Changing a nanobody against bacterial thioredoxin

The starting design was a nanobody (VHH) modelled against a patch of loops and a short stretch of helix on bacterial thioredoxin.

Target: MMLHTKLNHIESTQQYQELLSSGKKIAVVCGRMGPMCIPVYDVMDSLKTKYPDVEFMDMEFDAPVAAETIRRLPETRSFQGLPFTVYFRDGKVAAATSSIQNKQQVKEILDAKLK

Starting nanobody: QVQLVESGGGLVQAGGSLRLSCAASGRTGSIRAIGWFRQAQGKEREFVATIPMRSGRTYYTNSVKGRFTISRDDATNTVYLQMNSLKPEDTAIYYCAAEARRPGSLGTLPLEEEYWGQGTQVTVSS

Folding the sequences together gives this model.
Amino acid sequence: MMLHTKLNHIESTQQYQELLSSGKKIAVVCGRMGPMCIPVYDVMDSLKTKYPDVEFMDMEFDAPVAAETIRRLPETRSFQGLPFTVYFRDGKVAAATSSIQNKQQVKEILDAKLK
Amino acid sequence: QVQLVESGGGLVQAGGSLRLSCAASGRTGSIRAIGWFRQAQGKEREFVATIPMRSGRTYYTNSVKGRFTISRDDATNTVYLQMNSLKPEDTAIYYCAAEARRPGSLGTLPLEEEYWGQGTQVTVSS
């Protein structure tokens, strides 16, 4: 099932690997279309113009790509709620959070870990 | 496993107020959050407000901040949306939705299910 958001989607493991190897800064929101996830997609969309160096992506939690990538990370292993939000710098995880996040929480992570 | 019933919709003049209710039943202990969404005719469903059960920290879409308040009553398993200073653009079908833990889930990753109510119409006349 495809996420109905304004974010670009990661739909394959190859796409994920290419993004990580690109040297870009990436924020991936891996979730569904529920009340804890949608606000986070909206926060990320609202931050695109303030953080033009960051690729803001979503990923459908139940898709095969999620099982092969985001859901296997050591940083997400103990997470109890959606969405999984993972921030990458230079192909490595710089931060990860679970569950709903507001704009200030996301900005603090972007400023501390991806600048 | 979780049923949600909205009530409290109706017709109101601009500037008026309404209070919507979302009564939850069934496996209510598995609910992690309840939120409100709305869909105006010809538009996509949009997020309005949510309240996670553990933290109780409320979240709102920008267009309703300061006018709408989401709250809960744990004794009755009911979540409310108090809508003040209503505007014609608030006209929509309002749905409540729950994100709940799937029973019997195992492994290293959470499994959650989404439940939706049938909706209640809110019409704000100018």

Residues are numbered sequentially along each chain, not by an antibody scheme. The nanobody's framework residues Phe37 and Phe47 lay over target Pro35, Ile38 and Pro39. CDR1 reached target Met36 and Gln80, CDR2 covered Met36, Ile100 and Asn102, and CDR3 stretched from the target's Arg32–Met36 loop to its Phe61, Gln80, Gly81 and Phe84.

All structures and outcomes here come from prediction, and none was measured at the bench. Each mutant was made from, and compared with, the best design so far, the incumbent. Changed residues always belong to the binder.

1. Y59P + L109E. Tyr59 in CDR2 rested on target Ile100 and Asn102, while Leu109 in CDR3 only grazed target Arg71. The mutant was disfavored by the calculation. It could not be placed on the target with confidence, so there were no new contacts to interpret. Proline removes a broad ring and constrains the backbone, but the added charge could also have contributed.

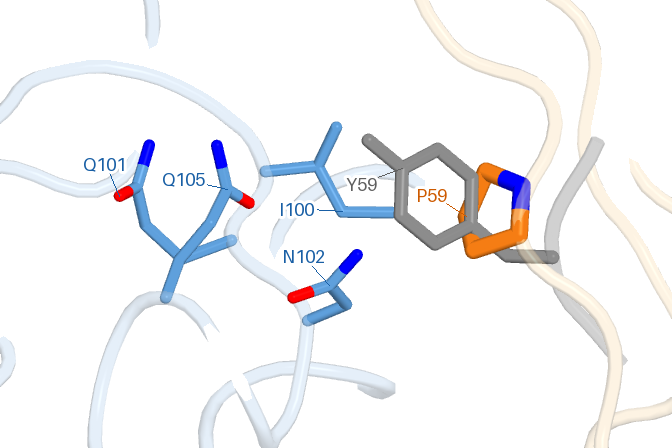
Y59P near target Ile100, Gln101, Asn102 and Gln105, with the old side chain gray, the new one orange and target residues blue. Dashes in these pictures mark polar contacts in a single prediction; only those that persist from model to model count as bonds in the text.

2. E99T + P110W. In CDR3, Glu99 lay against target Pro35 and Met36, hydrogen bonding to the Met36 backbone, and Pro110 touched target Phe61, Gln80, Gly81 and Phe84. The pair ranked higher and became the incumbent. Thr99 kept only Pro35, while Trp110 met Phe61, Leu82 and Phe84. A large ring plausibly suited that greasy patch, though removing a charge beside Pro35 may also have helped.

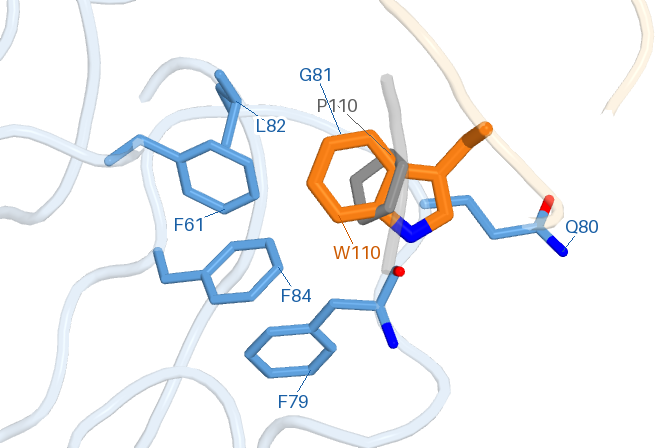
P110W with target Phe61, Phe79, Gln80, Gly81, Leu82 and Phe84.

3. P52Y. Pro52 in CDR2 sat against target Met36. The ranking was essentially unchanged, and proline stayed. Tyr52 kept Met36, reached Ile100 and hydrogen bonded to the Pro35 backbone. Some neighbors gained contacts too, but binder Phe47 lost target Pro39 and Trp110 lost Phe61 and Leu82, so gains and losses may have cancelled.

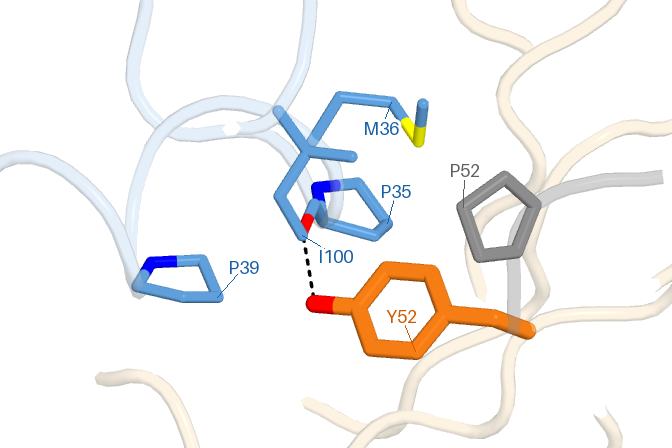
P52Y with target Pro35, Met36, Pro39 and Ile100.

4. W110Y. Trp110 lay on target Phe61, Leu82 and Phe84. The calculation had no real preference, and tryptophan was retained. Tyr110 made no persistent contact with the target, so the contacts do not explain the tie, which cautions against crediting tryptophan's packing too heavily.

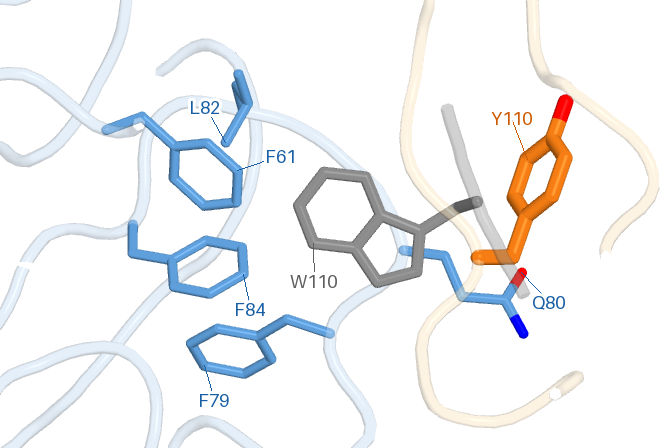
W110Y with target Phe61, Phe79, Gln80, Leu82 and Phe84.

5. Y59F + E114D. Tyr59 covered target Ile100, Gln101 and Asn102, and Glu114 in CDR3 hydrogen bonded to the target Gly34 backbone. This mutant was predicted to improve binding and was carried forward. Phe59 covered the same residues, the shorter Asp114 only skimmed Met33 to Pro35, and binder Arg32 regained its hydrogen bond to the target Gln80 backbone. The tyrosine hydroxyl and the Gly34 bond both seemed dispensable, although neither change was tested alone.

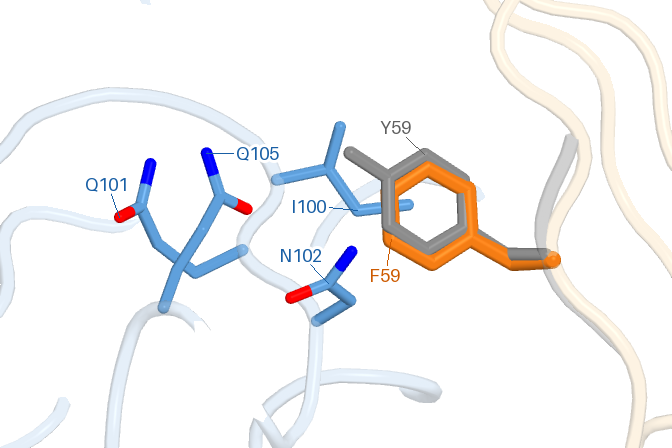
Y59F with target Ile100, Gln101, Asn102 and Gln105.

6. T50R + F59L. Thr50 in CDR2 lay at the edge of contact with target Pro35, Pro39 and Ile100, and Phe59 spanned target Ile100 to Asn102. The mutant ranked far lower. Arg50 pressed on Pro35 and Ile100, Leu59 touched only Pro39, and binder Arg32 lost its bond to target Gln80. A bulky charge among nonpolar residues and the missing ring were both plausible costs.

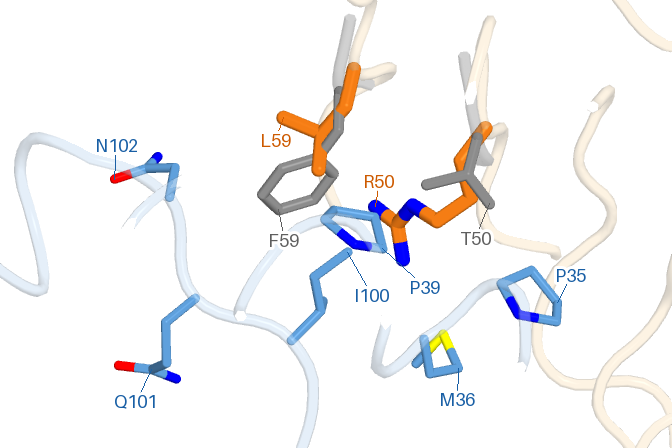
T50R and F59L with target Pro35, Met36, Pro39, Ile100, Gln101 and Asn102.

7. R32S + R57H. Binder Arg32 in CDR1 hydrogen bonded to the target Gln80 backbone, while Arg57 in CDR2 brushed target Asn102. The calculation disfavored the pair. Neither new residue held a contact, and Trp110 lost target Leu82. Serine was probably too short to reach Gln80, though histidine may have shared the blame.

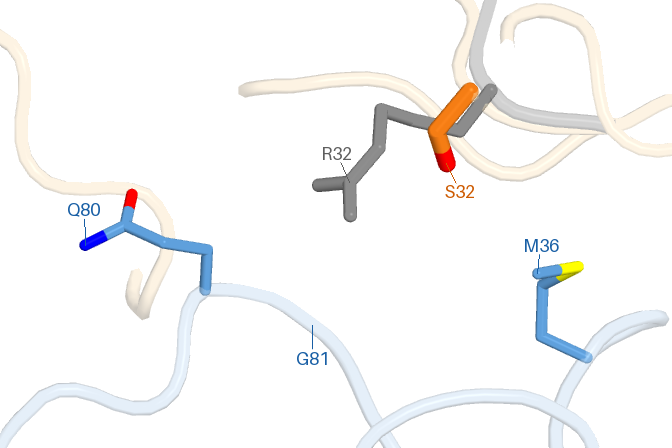
R32S with target Met36, Gln80 and Gly81.

8. A33Y + T99Y. Ala33 in CDR1 touched target Met36, and Thr99 touched target Pro35. The mutant was strongly disfavored. No reliable binding arrangement emerged; a reasonable guess is that two large rings overfilled the space where small residues had met this loop.

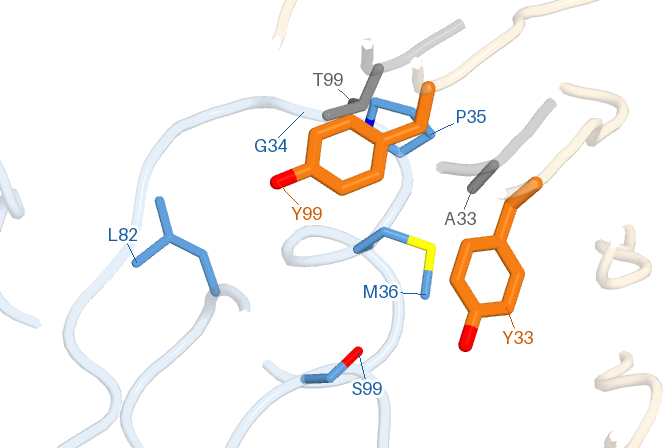
A33Y and T99Y with target Gly34, Pro35, Met36, Leu82 and Ser99.

9. F59I + E112I. Phe59 lay across target Ile100 to Asn102, and Glu112 in CDR3 lightly touched target Arg32 and Leu82. These changes were predicted to impair binding greatly. Ile59 kept only Ile100. Ile112 made a main-chain hydrogen bond to target Arg32, while Trp110 lost its own, along with target Phe61 and Gly81. A branched side chain again covered less than the ring, and losing an acid near an arginine may have added to the cost.

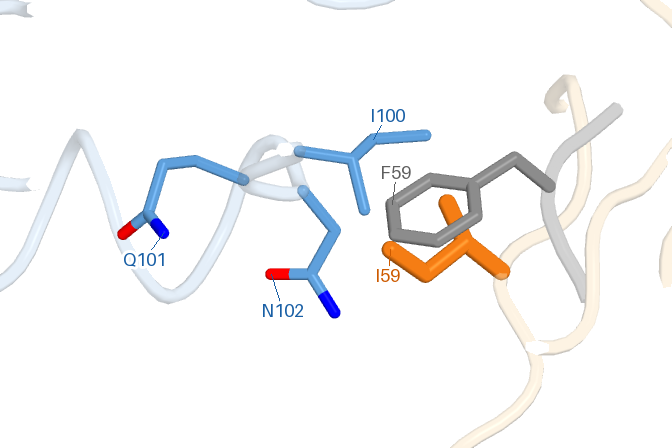
F59I with target Ile100, Gln101 and Asn102.

10. A33R + D114G. Ala33 sat on target Met36, and Asp114 skimmed target Met33 to Pro35. The mutant ranked lower. Arg33 still touched Met36 and Gly114 grazed Pro35, but the nanobody shifted, with Phe37 trading target Ile38 for Pro39 and Trp110 losing target Phe61 and Phe79. Making room for arginine may have forced the move, or glycine may have loosened CDR3.

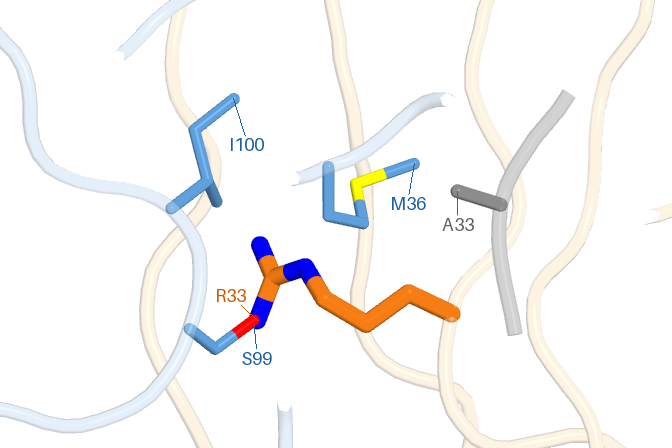
A33R with target Met36, Ser99 and Ile100.

11. R57P + T99S. Arg57 just reached target Asn102, and Thr99 rested on target Pro35. The pair was disfavored. Pro57 had no lasting contact, and although Ser99 kept Pro35, binder Arg32 lost its bond to target Gln80 and Trp110 lost target Phe79 and Phe84. Those distant losses suggested a subtle change in loop shape or seating.

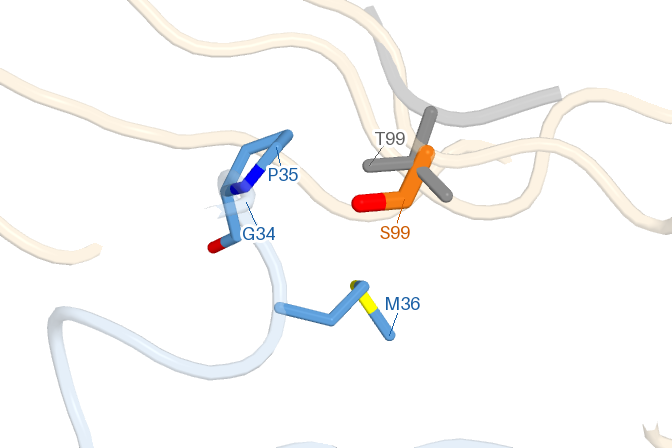
T99S with target Gly34, Pro35 and Met36.

12. W110F + L111E. Trp110 contacted target Phe61, Phe79 to Leu82 and Phe84, with a main-chain hydrogen bond to target Arg32; Leu111 held no contact. The mutant ranked about level, and the incumbent stood. Phe110 kept Phe61 and Gln80 to Leu82, Glu111 stayed clear, and binder Thr50 gained a bond to the target Pro35 backbone. A smaller aromatic ring apparently sufficed.

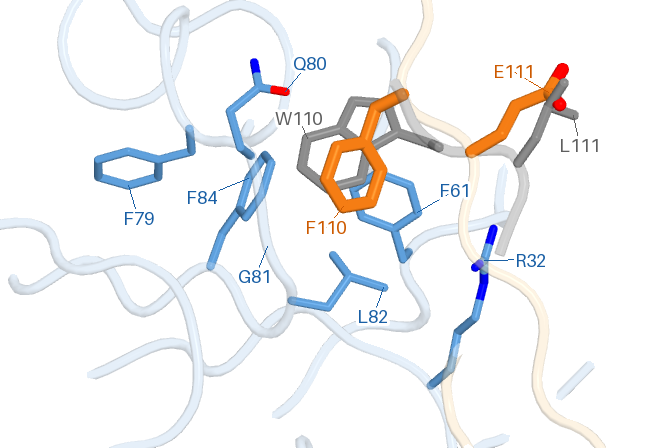
W110F and L111E with target Arg32, Phe61, Phe79, Gln80, Gly81, Leu82 and Phe84.

13. W110L + D114E. Trp110 made those same broad contacts, and Asp114 lay loosely beside target Met33 to Pro35. The mutant was predicted to impair binding. Leu110 kept only Phe61, although Glu114 recovered the Gly34 backbone bond and binder Leu109 picked up target Arg32 and Gly81. Leucine may have been a poor substitute for a ring, but undoing the earlier change at 114 could also have mattered.

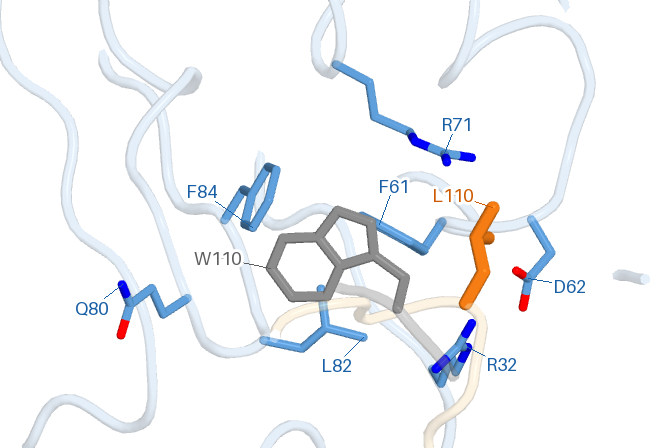
W110L with target Arg32, Phe61, Asp62, Arg71, Gln80, Leu82 and Phe84.

14. R57E. Arg57 made only glancing contact with target Asn102. This change was strongly favored by the calculation and gave the new incumbent. Glu57 lay against Asn102 and hydrogen bonded to it, as suits a carboxylate facing an amide. Binder Thr50, Pro52 and Phe59 gained target Pro35, Ile100 and Pro39, respectively, while Thr99 and Trp110 gave up some contacts. The new bond probably seated CDR2 more firmly, and here the gain belonged to one change.

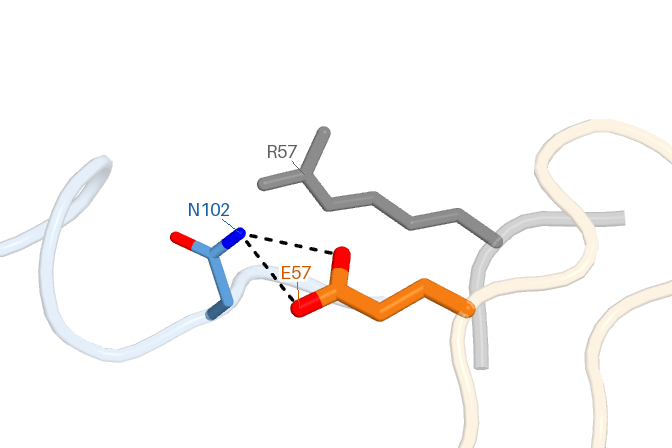
R57E with target Asn102.

15. R101D + E112F. Arg101 in CDR3 had no stable target contact. Glu112 now touched target Gly81 and hydrogen bonded to the Leu82 backbone through its side chain, and to target Arg32 through its main chain. The mutant ranked much lower. Asp101 remained out of contact, while Phe112 kept the Arg32 bond and leaned on Leu82 without bonding to it. Losing the carboxylate was a likely cost, though the charge reversal might have disturbed CDR3.

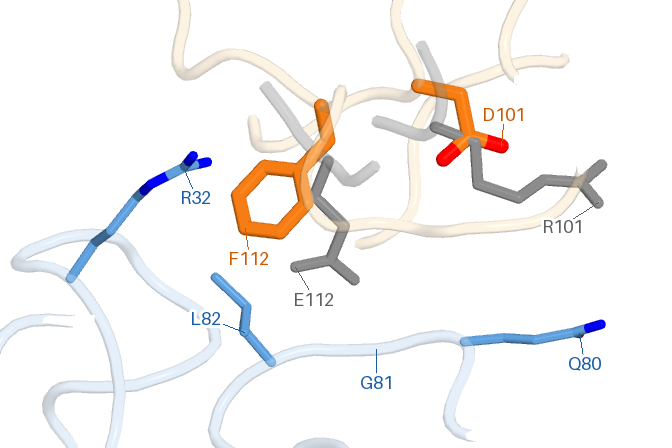
R101D and E112F with target Arg32, Gln80, Gly81 and Leu82.

16. R32K + E112F. Binder Arg32 bonded to the target Gln80 backbone, and Glu112 tied target Arg32 and Leu82 to CDR3. The calculation heavily disfavored the pair. Lys32 lay against target Met36 instead, and Phe112 spread over Phe61 and Gln80 to Leu82. The extra packing apparently could not replace the lost side-chain hydrogen bonds.

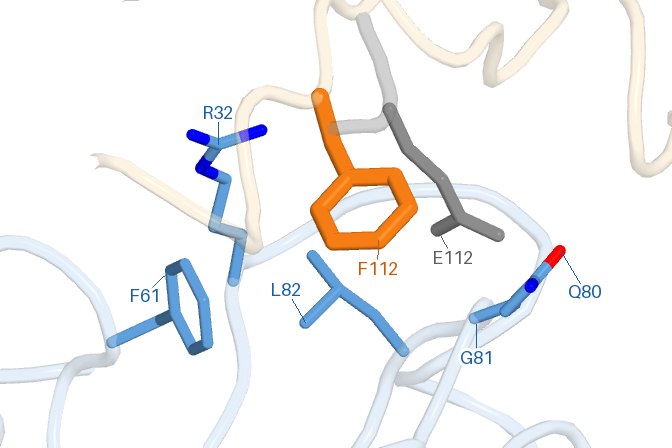
E112F with target Arg32, Phe61, Gln80, Gly81 and Leu82.

17. T99G + E113D. Thr99 now rested on target Met36, and Glu113 in CDR3 grazed target Arg32. Binding was predicted to be much impaired. Gly99 hardly reached Pro35, and Asp113 held no contact. These modest losses did not fully explain so large a drop; glycine may have made the base of CDR3 too flexible.

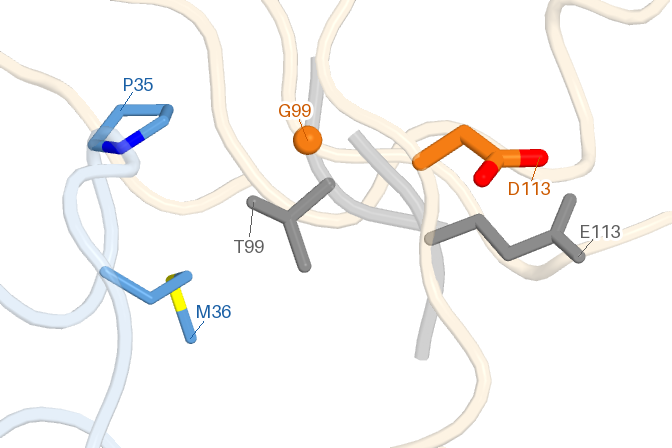
T99G and E113D with target Pro35 and Met36.

18. T99S + W110S. Thr99 touched target Met36, and Trp110 by now rested only on target Gln80. The mutant ranked lower. Ser99 contacted both Pro35 and Met36, whereas Ser110 merely brushed Phe61 and Arg71. Removing the ring was a plausible cause, though Ser99 had also appeared in an earlier disfavored pair.

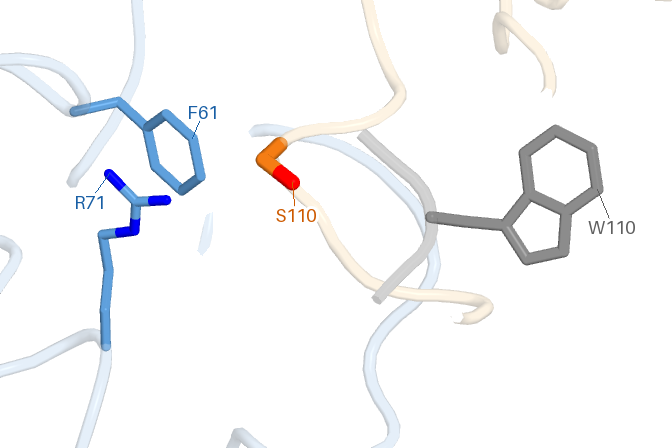
W110S with target Phe61 and Arg71, the old binder laid onto the new pose.

The best design was mutant 14, carrying R57E + Y59F + E99T + P110W + E114D. It ranked far higher than the start, with a confidently predicted interface.

Final nanobody: QVQLVESGGGLVQAGGSLRLSCAASGRTGSIRAIGWFRQAQGKEREFVATIPMRSGETFYTNSVKGRFTISRDDATNTVYLQMNSLKPEDTAIYYCAATARRPGSLGTLWLEEDYWGQGTQVTVSS

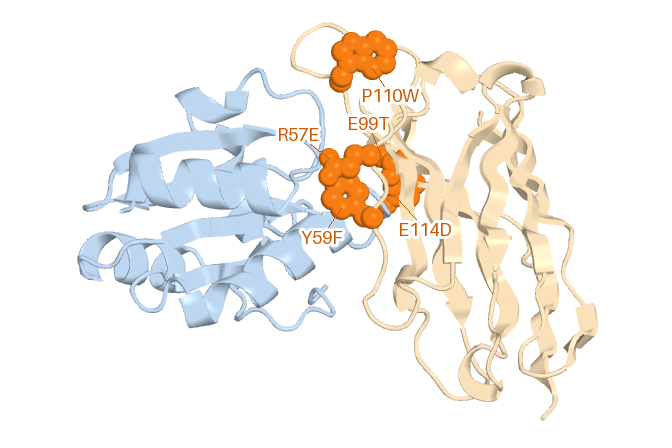
The final complex, with the target pale blue, the binder pale orange and side chains that differ from the start as orange spheres.

On this target, the predictions favor a nonpolar center flanked by hydrogen bonds. Binder Phe37 and Phe47, never varied, cover target Pro35, Ile38 and Pro39, with small residues at binder 33, 50 and 99 fitting against Pro35 and Met36. On one flank, the clearest preference is for glutamate at 57, facing target Asn102, beside an aromatic ring at 59 over target Ile100 to Asn102. On the other, the predictions favor binder Arg32 and Glu112 bonding to the target backbone at Gln80 and Leu82, and an aromatic residue at 110, where tryptophan, tyrosine and phenylalanine ranked similarly.

They argue against bulk at 33, 50 or 99, trimming Thr99 to serine or glycine, nonaromatic residues at 59 or 110, replacing Arg32, and hydrophobic side chains at 112. These warnings all rest on paired changes, so each is less certain than the computed benefit of Glu57.